The site on this bacterial GAF domain-containing protein posed a mixed chemical problem. Acidic loops and helical turns lay beside exposed aliphatic and aromatic side chains, so an antibody Fv had to cover nonpolar surface while giving the neighboring carboxylates suitable partners.

Target sequence: MSGERIRQQVDHCLEEFRAGGLTEVSLQGILTALDESATERQDLLYLQAATTSVAGEVVGMLLVQDGEVSEGPPDPDEWPYPTVLAAMQDGWRVIQFPNLALMMDESRTFGLGGEFILEKWR

Starting Fv: VH: QVQLVQSGAEVKKPGSSVKVSCKASGGTSDRYFDSWVRQAPGQGLEWMGRIVGANDKANYAQKFQGRVTITADKSTSTAYMELSSLRSEDTAVYYCARQSLTKFGLMWIPSADVWGQGTAVTVSS VL: DIQMTQSPSSLSASVGDRVTITCRASQSDSRFRSWYQQKPGKAPKLLIYANGLLASGVPSRFSGSGSGTDFTLTITSLQPEDFATYYCQQDSLRRWTFGQGTKVEIK

Predicted complex (target, then binder):
């Protein structure tokens, strides 16, 4: 959500103001656009990377979207992102970096990198 | 429990092709890979390639790229490995092996605990 | 491509001995590592997978450990049935690479 609807409505109000015809209806349209942005949904993407770097290869995934949890296809070449960085470039925001204390516990990681949690709002 | 049964021994002339089959029984998961490994007499194990059970896509070791084709027929639960332009150096026992994937956290843990019995291929004039 | 180098290439040992076989990867990759046992005329048998998990039916005298580029197979009390060739293996989920093998012979 880029706030594009809000910007468009503000531009519309400015056009009306410059023309001497700014209306209450147009100003209310700003509030409507704000209300619509407040209904965003959070998607979550869990990525296990081979290292603690965002450039490390992804070796596991879990996607939470529309109330559904999916584990990605059996073929890792069909996963949407080969690295955490690729997911970030596609609009995902890292909200949790790997916990270094948990990574020192090899029984939980098999010595394999760390878990990133990413979010996307839509 | 999955079992893998391979086709029988073959004797081939140089320049020909061989196609080895590997029939699976007992498995129910689509989350597995079937690898092909060969072993020349007195030598070590050499990975040739693998096929993904879910989508039938294969990838190959660089040494065999262009000569090996790995396929599967899901209606018969059989994988195939075809090696073309055979040379005497291709004389070996050819194995298929299945890796099952078991989920642990976010990762799928591979385990290649099921192997076919091997297919001896002899390339001689 | 990752290269796997085993050491030693062969060894002689007696029943009851502690045996250690080392495998070195050419790169420090966080991938799955396995060990296989092979006897003449037989397919390889999985011993250790996932960097240290014991395969089903494998005796507890076998163990795998290591990190980074170096990992080991240890047999804590060699038995007569353990005379075989051992291979390390790396699994990237896309390709395998084997070490060259280590032959364990009776002294």
């Amino acid at each position: 959500m880029s706030g594009e609807r809000i910007r468009q409505q503000v531009d519309h109000c400015l056009e009306e103001f410059r023309a001497g015809g700014l209306t209450e209806v147009s100003l209310q349209g700003i509030l409507t656009a704000l209300d619509e942005s407040a209904t965003e949904r959070q998607d979550l993407l869990y990525l296990q990377a081979a290292t603690t770097s965002v450039a490390g290869e992804v070796v596991g995934m879990l996607l939470v979207q529309d109330g559904e949890v999916s584990e990605g296809p059996p073929d890792p070449d069909e996963w949407p992102y080969p690295t955490v960085l690729a997911a970030m470039q596609d609009g995902w925001r890292v909200i949790q970096f790997p916990n270094l204390a948990l990574m020192m516990d090899e029984s939980r990681t098999f010595g394999l990198g760390g878990e990133f949690i990413l979010e996307k709002w839509r | 429990q999955v079992q893998l049964v391979q086709s029988g021994a073959e004797v081939k002339k140089p320049g020909s092709s061989v196609k080895v089959s590997c029939k699976a029984s007992g498995g129910t998961s689509d989350r597995y890979f079937d690898s092909w490994v060969r072993q020349a007499p007195g030598q070590g194990l050499e990975w040739m390639g693998r096929i993904v059970g879910a989508n039938d896509k294969a990838n190959y070791a660089q040494k065999f790229q262009g000569r090996v084709t790995i396929t599967a027929d899901k209606s018969t639960s059989t994988a195939y490995m075809e090696l073309s332009s055979l040379r005497s150096e291709d004389t070996a026992v050819y194995y298929c092996a299945r890796q099952s994937l078991t989920k642990f956290g976010l990762m799928w843990i591979p385990s290649a605990d099921v192997w076919g019995q091997g297919t001896a291929v002899t390339v001689s004039s | 491509d990752i290269q796997m180098t085993q050491s030693p290439s062969s060894l002689s040992a007696s029943v009851g001995d502690r045996v250690t076989i080392t495998c070195r990867a050419s790169q420090s990759d966080s991938r799955f590592r396995s060990w296989y046992q092979q006897k003449p005329g037989k397919a390889p048998k999985l011993l250790i997978y996932a960097n240290g998990l014991l395969a089903s039916g494998v005796p507890s005298r076998f163990s795998g450990s290591g990190s980074g580029t170096d990992f080991t197979l240890t047999i804590t009390s060699l038995q007569p049935e353990d005379f075989a060739t051992y291979y390390c293996q790396q699994d990237s989920l896309r390709r395998w690479t084997f070490g060259q093998g280590t032959k364990v012979e009776i002294k």

All structures and outcomes described here were computed, and none was measured. The prefixes H: and L: mark the binder's heavy and light chains, target residues carry no prefix, and numbering runs sequentially along each chain. Each variant was made from and compared with the template, the best design up to that point.

## Variant 1: L:Leu53Lys

L:Leu53, in CDR-L2, packed against Phe110. With lysine in its place, the binder's predicted hold on the target stayed about the same, and the template was kept. The lysine found no steady partner, which suggested that the leucine's contact contributed little.

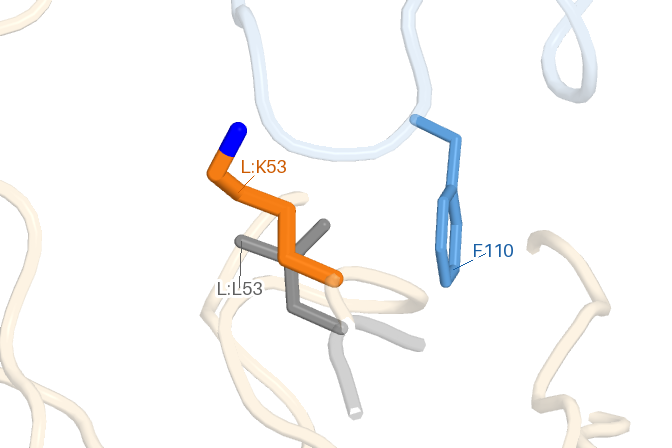
L:Leu53Lys near Phe110, with the old side chain in gray, the new one in orange and the target in blue. The close-ups each come from a single predicted structure, whose polar contacts are dashed; the description keeps to bonds found in a majority of the models.

## Variant 2: H:Asn55His

H:Asn55, in CDR-H2, lay against Asp75 and hydrogen-bonded to both it and Glu78. In the presence of histidine, predicted binding was greatly diminished, and the mutation was dropped. No reliable pose emerged, so its contacts could not be read. The bulkier ring may have been unable to reproduce the compact amide's bonding geometry.

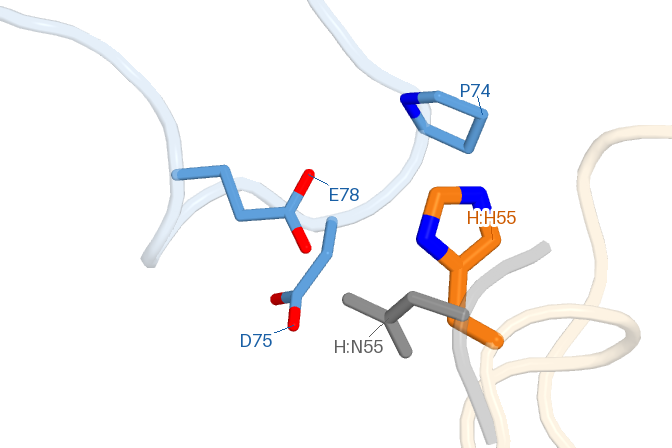
H:Asn55His with Pro74, Asp75 and Glu78.

## Variant 3: H:Met107Ala

H:Met107, in CDR-H3, reached across Gln48, Val59, Phe110 and Leu112. When alanine was introduced, predicted binding improved, and this variant became the template.

The alanine touched only Gln48, and L:Asn51 lost its hydrogen bond to the Phe110 backbone. However, H:Trp108 now made a main-chain hydrogen bond with Val59 and packed against Trp79, while H:Arg50 formed a salt bridge with Asp77. The methionine had probably acted as a spacer, keeping the loop from settling against the target's strand.

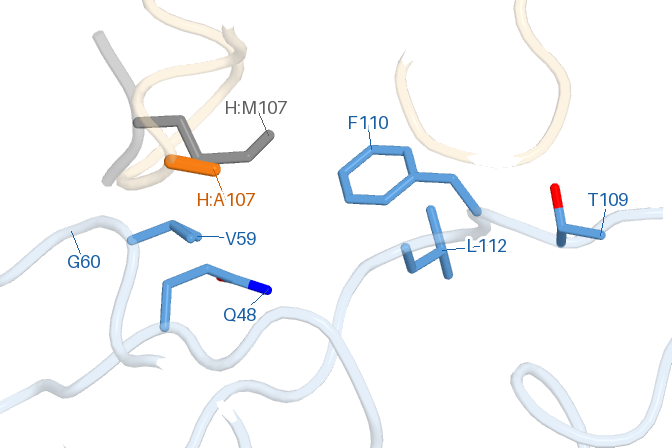
H:Met107Ala with Gln48, Val59, Phe110 and Leu112.

## Variant 4: H:Phe104Ile

H:Phe104, also in CDR-H3, rested on Phe110. The predicted outcome for isoleucine was no real change in affinity, and the template stood. The new side chain only grazed Leu112, so the pairing of aromatic rings seemed dispensable.

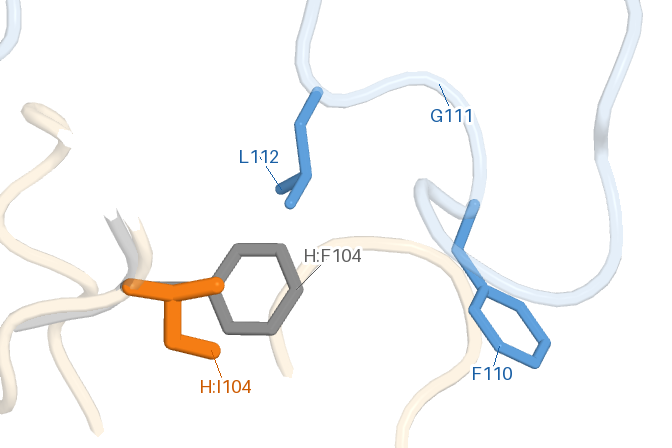
H:Phe104Ile with Phe110, Gly111 and Leu112.

## Variant 5: H:Lys103Ser

H:Lys103, in CDR-H3, formed a salt bridge with Glu71. Here serine sharply lowered predicted binding and was not carried forward. Short and neutral, it made no lasting contact with the target. The likely cost was leaving Glu71 without its countercharge at the interface.

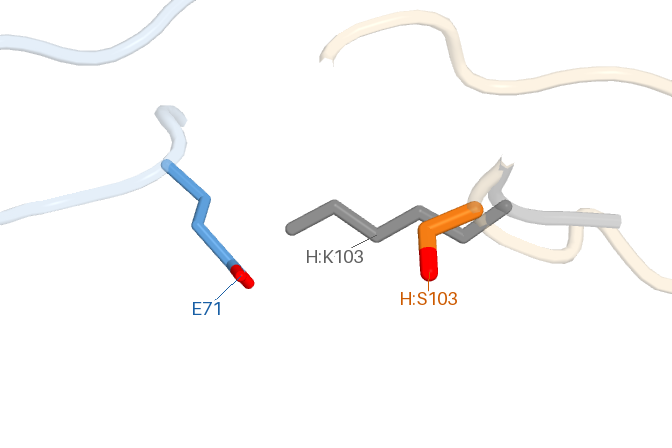
H:Lys103Ser with Glu71.

## Variant 6: H:Ala107Thr

The template's H:Ala107 touched Gln48. With threonine there, the predicted hold loosened, so alanine stayed.

The threonine packed against Leu112, and L:Asn51 regained its bond to Phe110. But H:Trp108 lost both its main-chain bond to Val59 and its contact with Trp79, and L:Phe32 came away from Val59. This largely resembled the methionine arrangement, suggesting that even a small branched side chain obstructed the loop's approach.

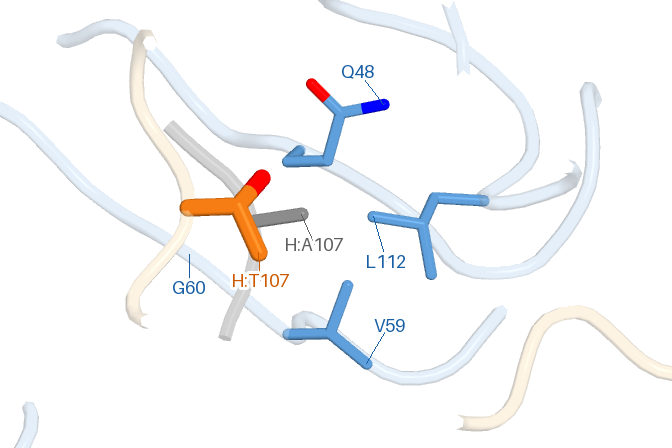
H:Ala107Thr with Gln48, Val59, Gly60 and Leu112.

## Variant 7: H:Leu106Val

H:Leu106, in CDR-H3, lay on the target's strands against Tyr46, Leu62 and Glu115. In the presence of valine, modelled binding appeared unaffected, and leucine was retained. The valine kept Tyr46 and exchanged the other partners for Gln48, Gly60 and Met61. This patch apparently accepted more than one aliphatic shape.

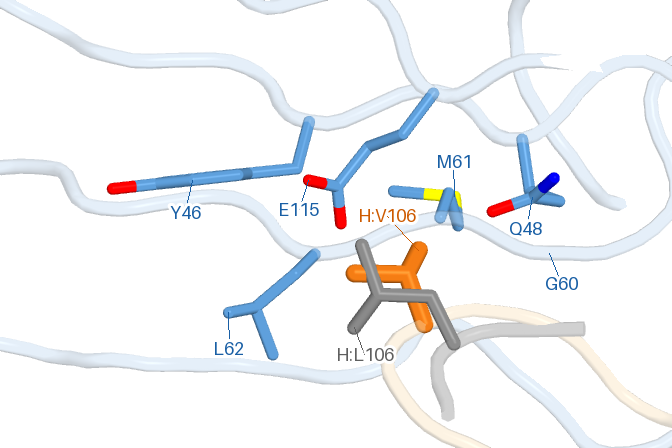
H:Leu106Val with Tyr46, Gln48, Gly60, Met61, Leu62 and Glu115.

## Variant 8: L:Leu93Phe

L:Leu93, in CDR-L3, packed against Glu57, Val59, Pro76 and Trp79, and made a backbone hydrogen bond to Glu57. When phenylalanine was introduced, predicted binding improved, and this variant became the template.

The ring kept Val59, Pro76 and Trp79, although the Glu57 contacts went. Elsewhere, H:Asp30 reached Pro74 and L:Phe32 left Val59. Proline and tryptophan both pack well against aromatic rings, so a broad, flat side chain probably suited this cluster better.

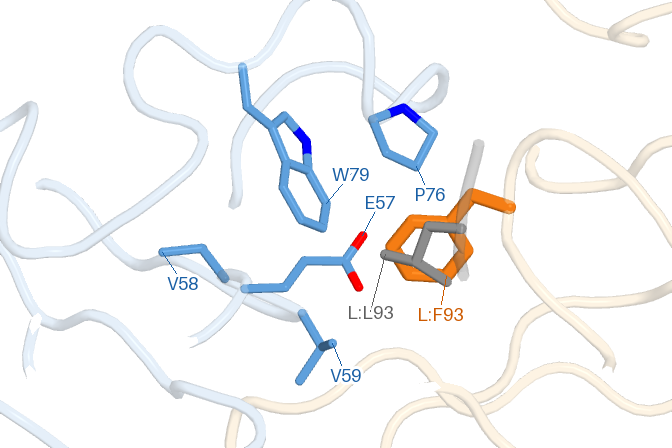
L:Leu93Phe with Glu57, Val59, Pro76 and Trp79.

## Variant 9: L:Gly52Ser

L:Gly52, in CDR-L2, had no stable contact with the target. For serine, the prediction was essentially unchanged affinity, and the template stood. The serine likewise touched nothing consistently, presumably being too distant to matter, and H:Phe104 lost a contact with Leu112 at no evident cost.

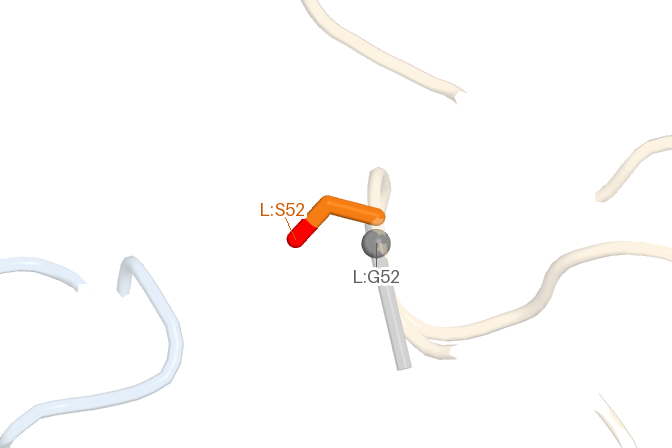
L:Gly52Ser, with no target residue near enough to be drawn.

## Variant 10: L:Ser30Tyr

L:Ser30, in CDR-L1, sat against Ala50. Here tyrosine kept predicted binding steady and was not adopted.

It spread over Ser53, Ala55 and Gly56 and made a main-chain hydrogen bond with Glu57. Other contacts formed too, including L:Phe32 with Ala50, but packing was lost between H:Asp30 and Pro74, H:Lys103 and Glu71, and H:Leu106 and Glu115. The gains and losses may simply have cancelled.

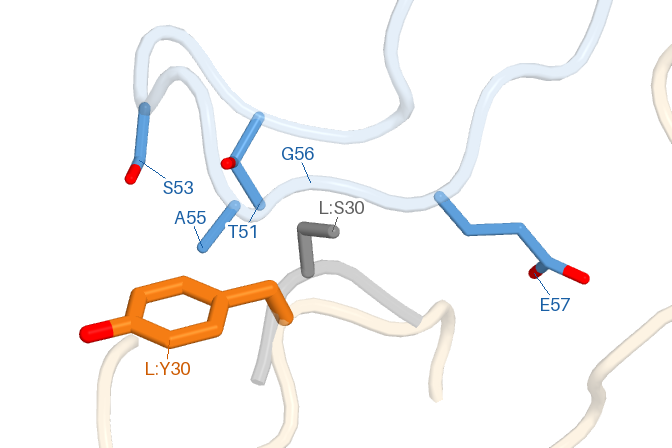
L:Ser30Tyr with Thr51, Ser53, Ala55, Gly56 and Glu57, the old binder laid onto the new pose.

## Variant 11: H:Leu106Ile

H:Leu106 still lay against Tyr46, Leu62 and Glu115. With isoleucine, the predicted hold was much the same, and the template was kept. The isomer preserved those partners and added Leu47 and Gln48, while H:Ala107 touched Gln48 and L:Ser30 touched Thr51. As with valine, the exact aliphatic shape seemed unimportant.

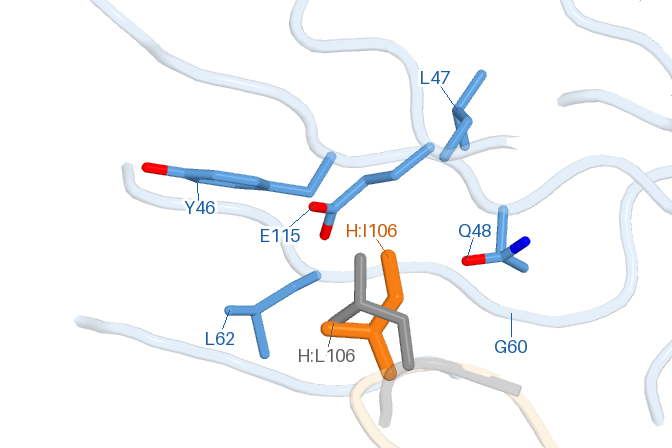
H:Leu106Ile with Tyr46, Leu47, Gln48, Leu62 and Glu115.

## Variant 12: L:Leu53Ile

L:Leu53 still leaned on Phe110. In the presence of isoleucine, computed binding appeared unaffected, so leucine remained. Like lysine, isoleucine made no persistent contact, again implying a peripheral position.

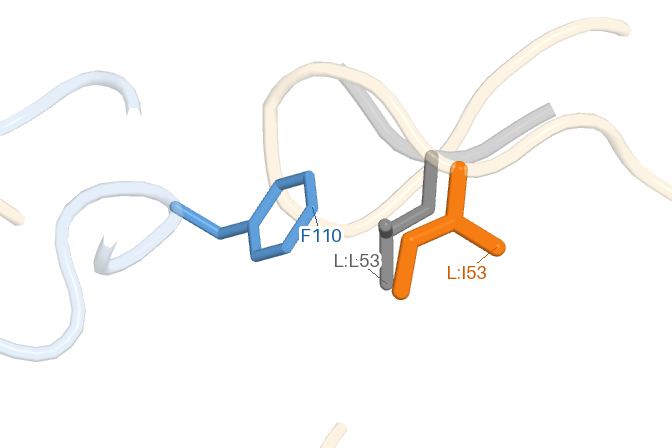
L:Leu53Ile near Phe110.

## Variant 13: L:Phe93Met

L:Phe93 packed against Val59, Pro76 and Trp79. When methionine was introduced, predicted binding weakened, and phenylalanine was retained.

Methionine reached the same partners and recovered the Glu57 contacts that leucine had made. L:Ser30 also gained a main-chain bond to Glu57, but L:Arg31 lost its salt bridge there and H:Lys103 its packing on Glu71. Since both leucine and methionine trailed phenylalanine, the rigid aromatic face was the likeliest advantage.

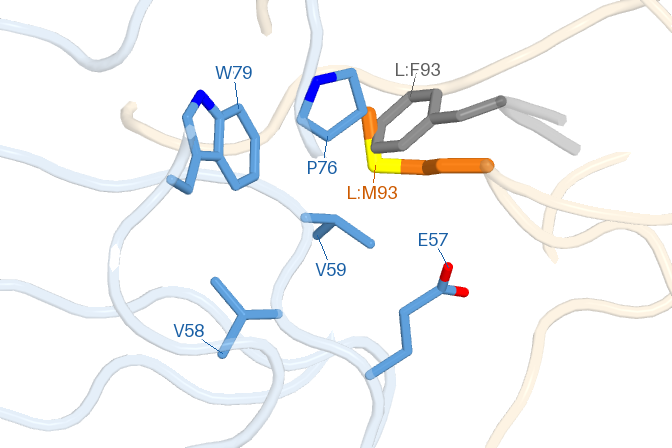
L:Phe93Met with Glu57, Val59, Pro76 and Trp79.

## Variant 14: L:Arg31Tyr

L:Arg31, in CDR-L1, packed against Glu57 and formed a salt bridge with it. The predicted outcome for tyrosine was no appreciable change in affinity, and the template stood. The ring kept the packing without the charge, and H:Phe104 slipped off Leu112. This salt bridge therefore seemed to matter much less than the one at Glu71.

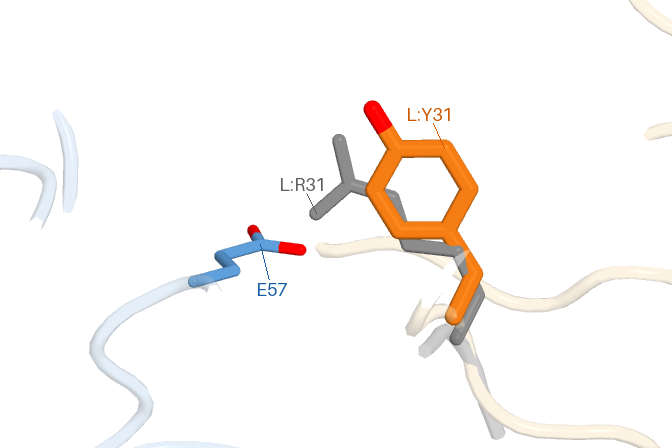
L:Arg31Tyr with Glu57.

## Variant 15: H:Phe104Tyr

In this template, H:Phe104 touched Phe110 and Leu112. Here tyrosine left predicted binding level and was not taken up. It only brushed Leu112, while L:Ser30 gained a hydrogen bond to the Glu57 backbone. As with isoleucine, giving up Phe110 appeared to cost little.

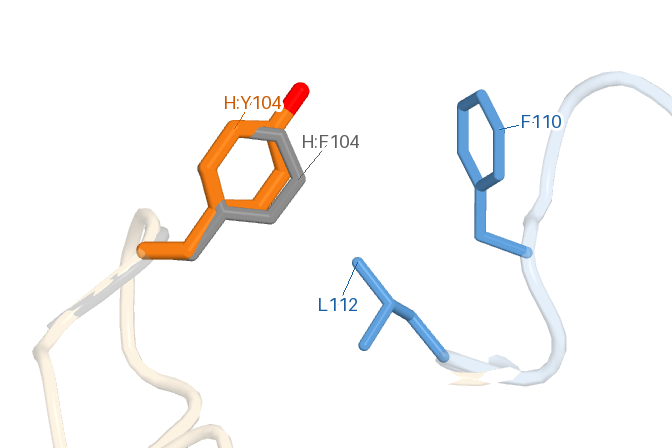
H:Phe104Tyr with Phe110 and Leu112.

## The final design and what the target wanted

The best design carried H:Met107Ala and L:Leu93Phe. It was predicted to bind far better than the starting Fv, with moderate confidence in the modelled interface.

Final Fv: VH: QVQLVQSGAEVKKPGSSVKVSCKASGGTSDRYFDSWVRQAPGQGLEWMGRIVGANDKANYAQKFQGRVTITADKSTSTAYMELSSLRSEDTAVYYCARQSLTKFGLAWIPSADVWGQGTAVTVSS VL: DIQMTQSPSSLSASVGDRVTITCRASQSDSRFRSWYQQKPGKAPKLLIYANGLLASGVPSRFSGSGSGTDFTLTITSLQPEDFATYYCQQDSFRRWTFGQGTKVEIK

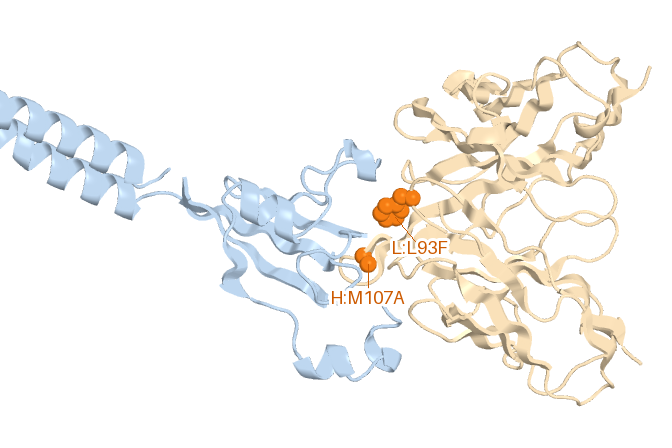
The final complex, with the target in pale blue, the binder in pale orange and the side chains that differ from the start as orange spheres.

The predictions favored a lysine at H:103 to pair with Glu71, and a compact amide at H:55 to hydrogen-bond with Asp75 and Glu78. They favored a very small side chain at H:107, apparently letting H:Trp108 reach the Val59 backbone and Trp79, and an aromatic ring at L:93 against Val59, Pro76 and Trp79. H:Arg50, H:Lys57 and L:Arg94 also paired with the acidic Asp77 and Glu78, though none was varied.

H:106 accepted each branched aliphatic side chain tried, and the substitutions at H:104, L:30, L:31, L:52 and L:53 made little difference. The predictions argued against removing the long, charged side chain at H:103, placing histidine at H:55, adding bulk at H:107, or trading the ring at L:93 for a flexible chain.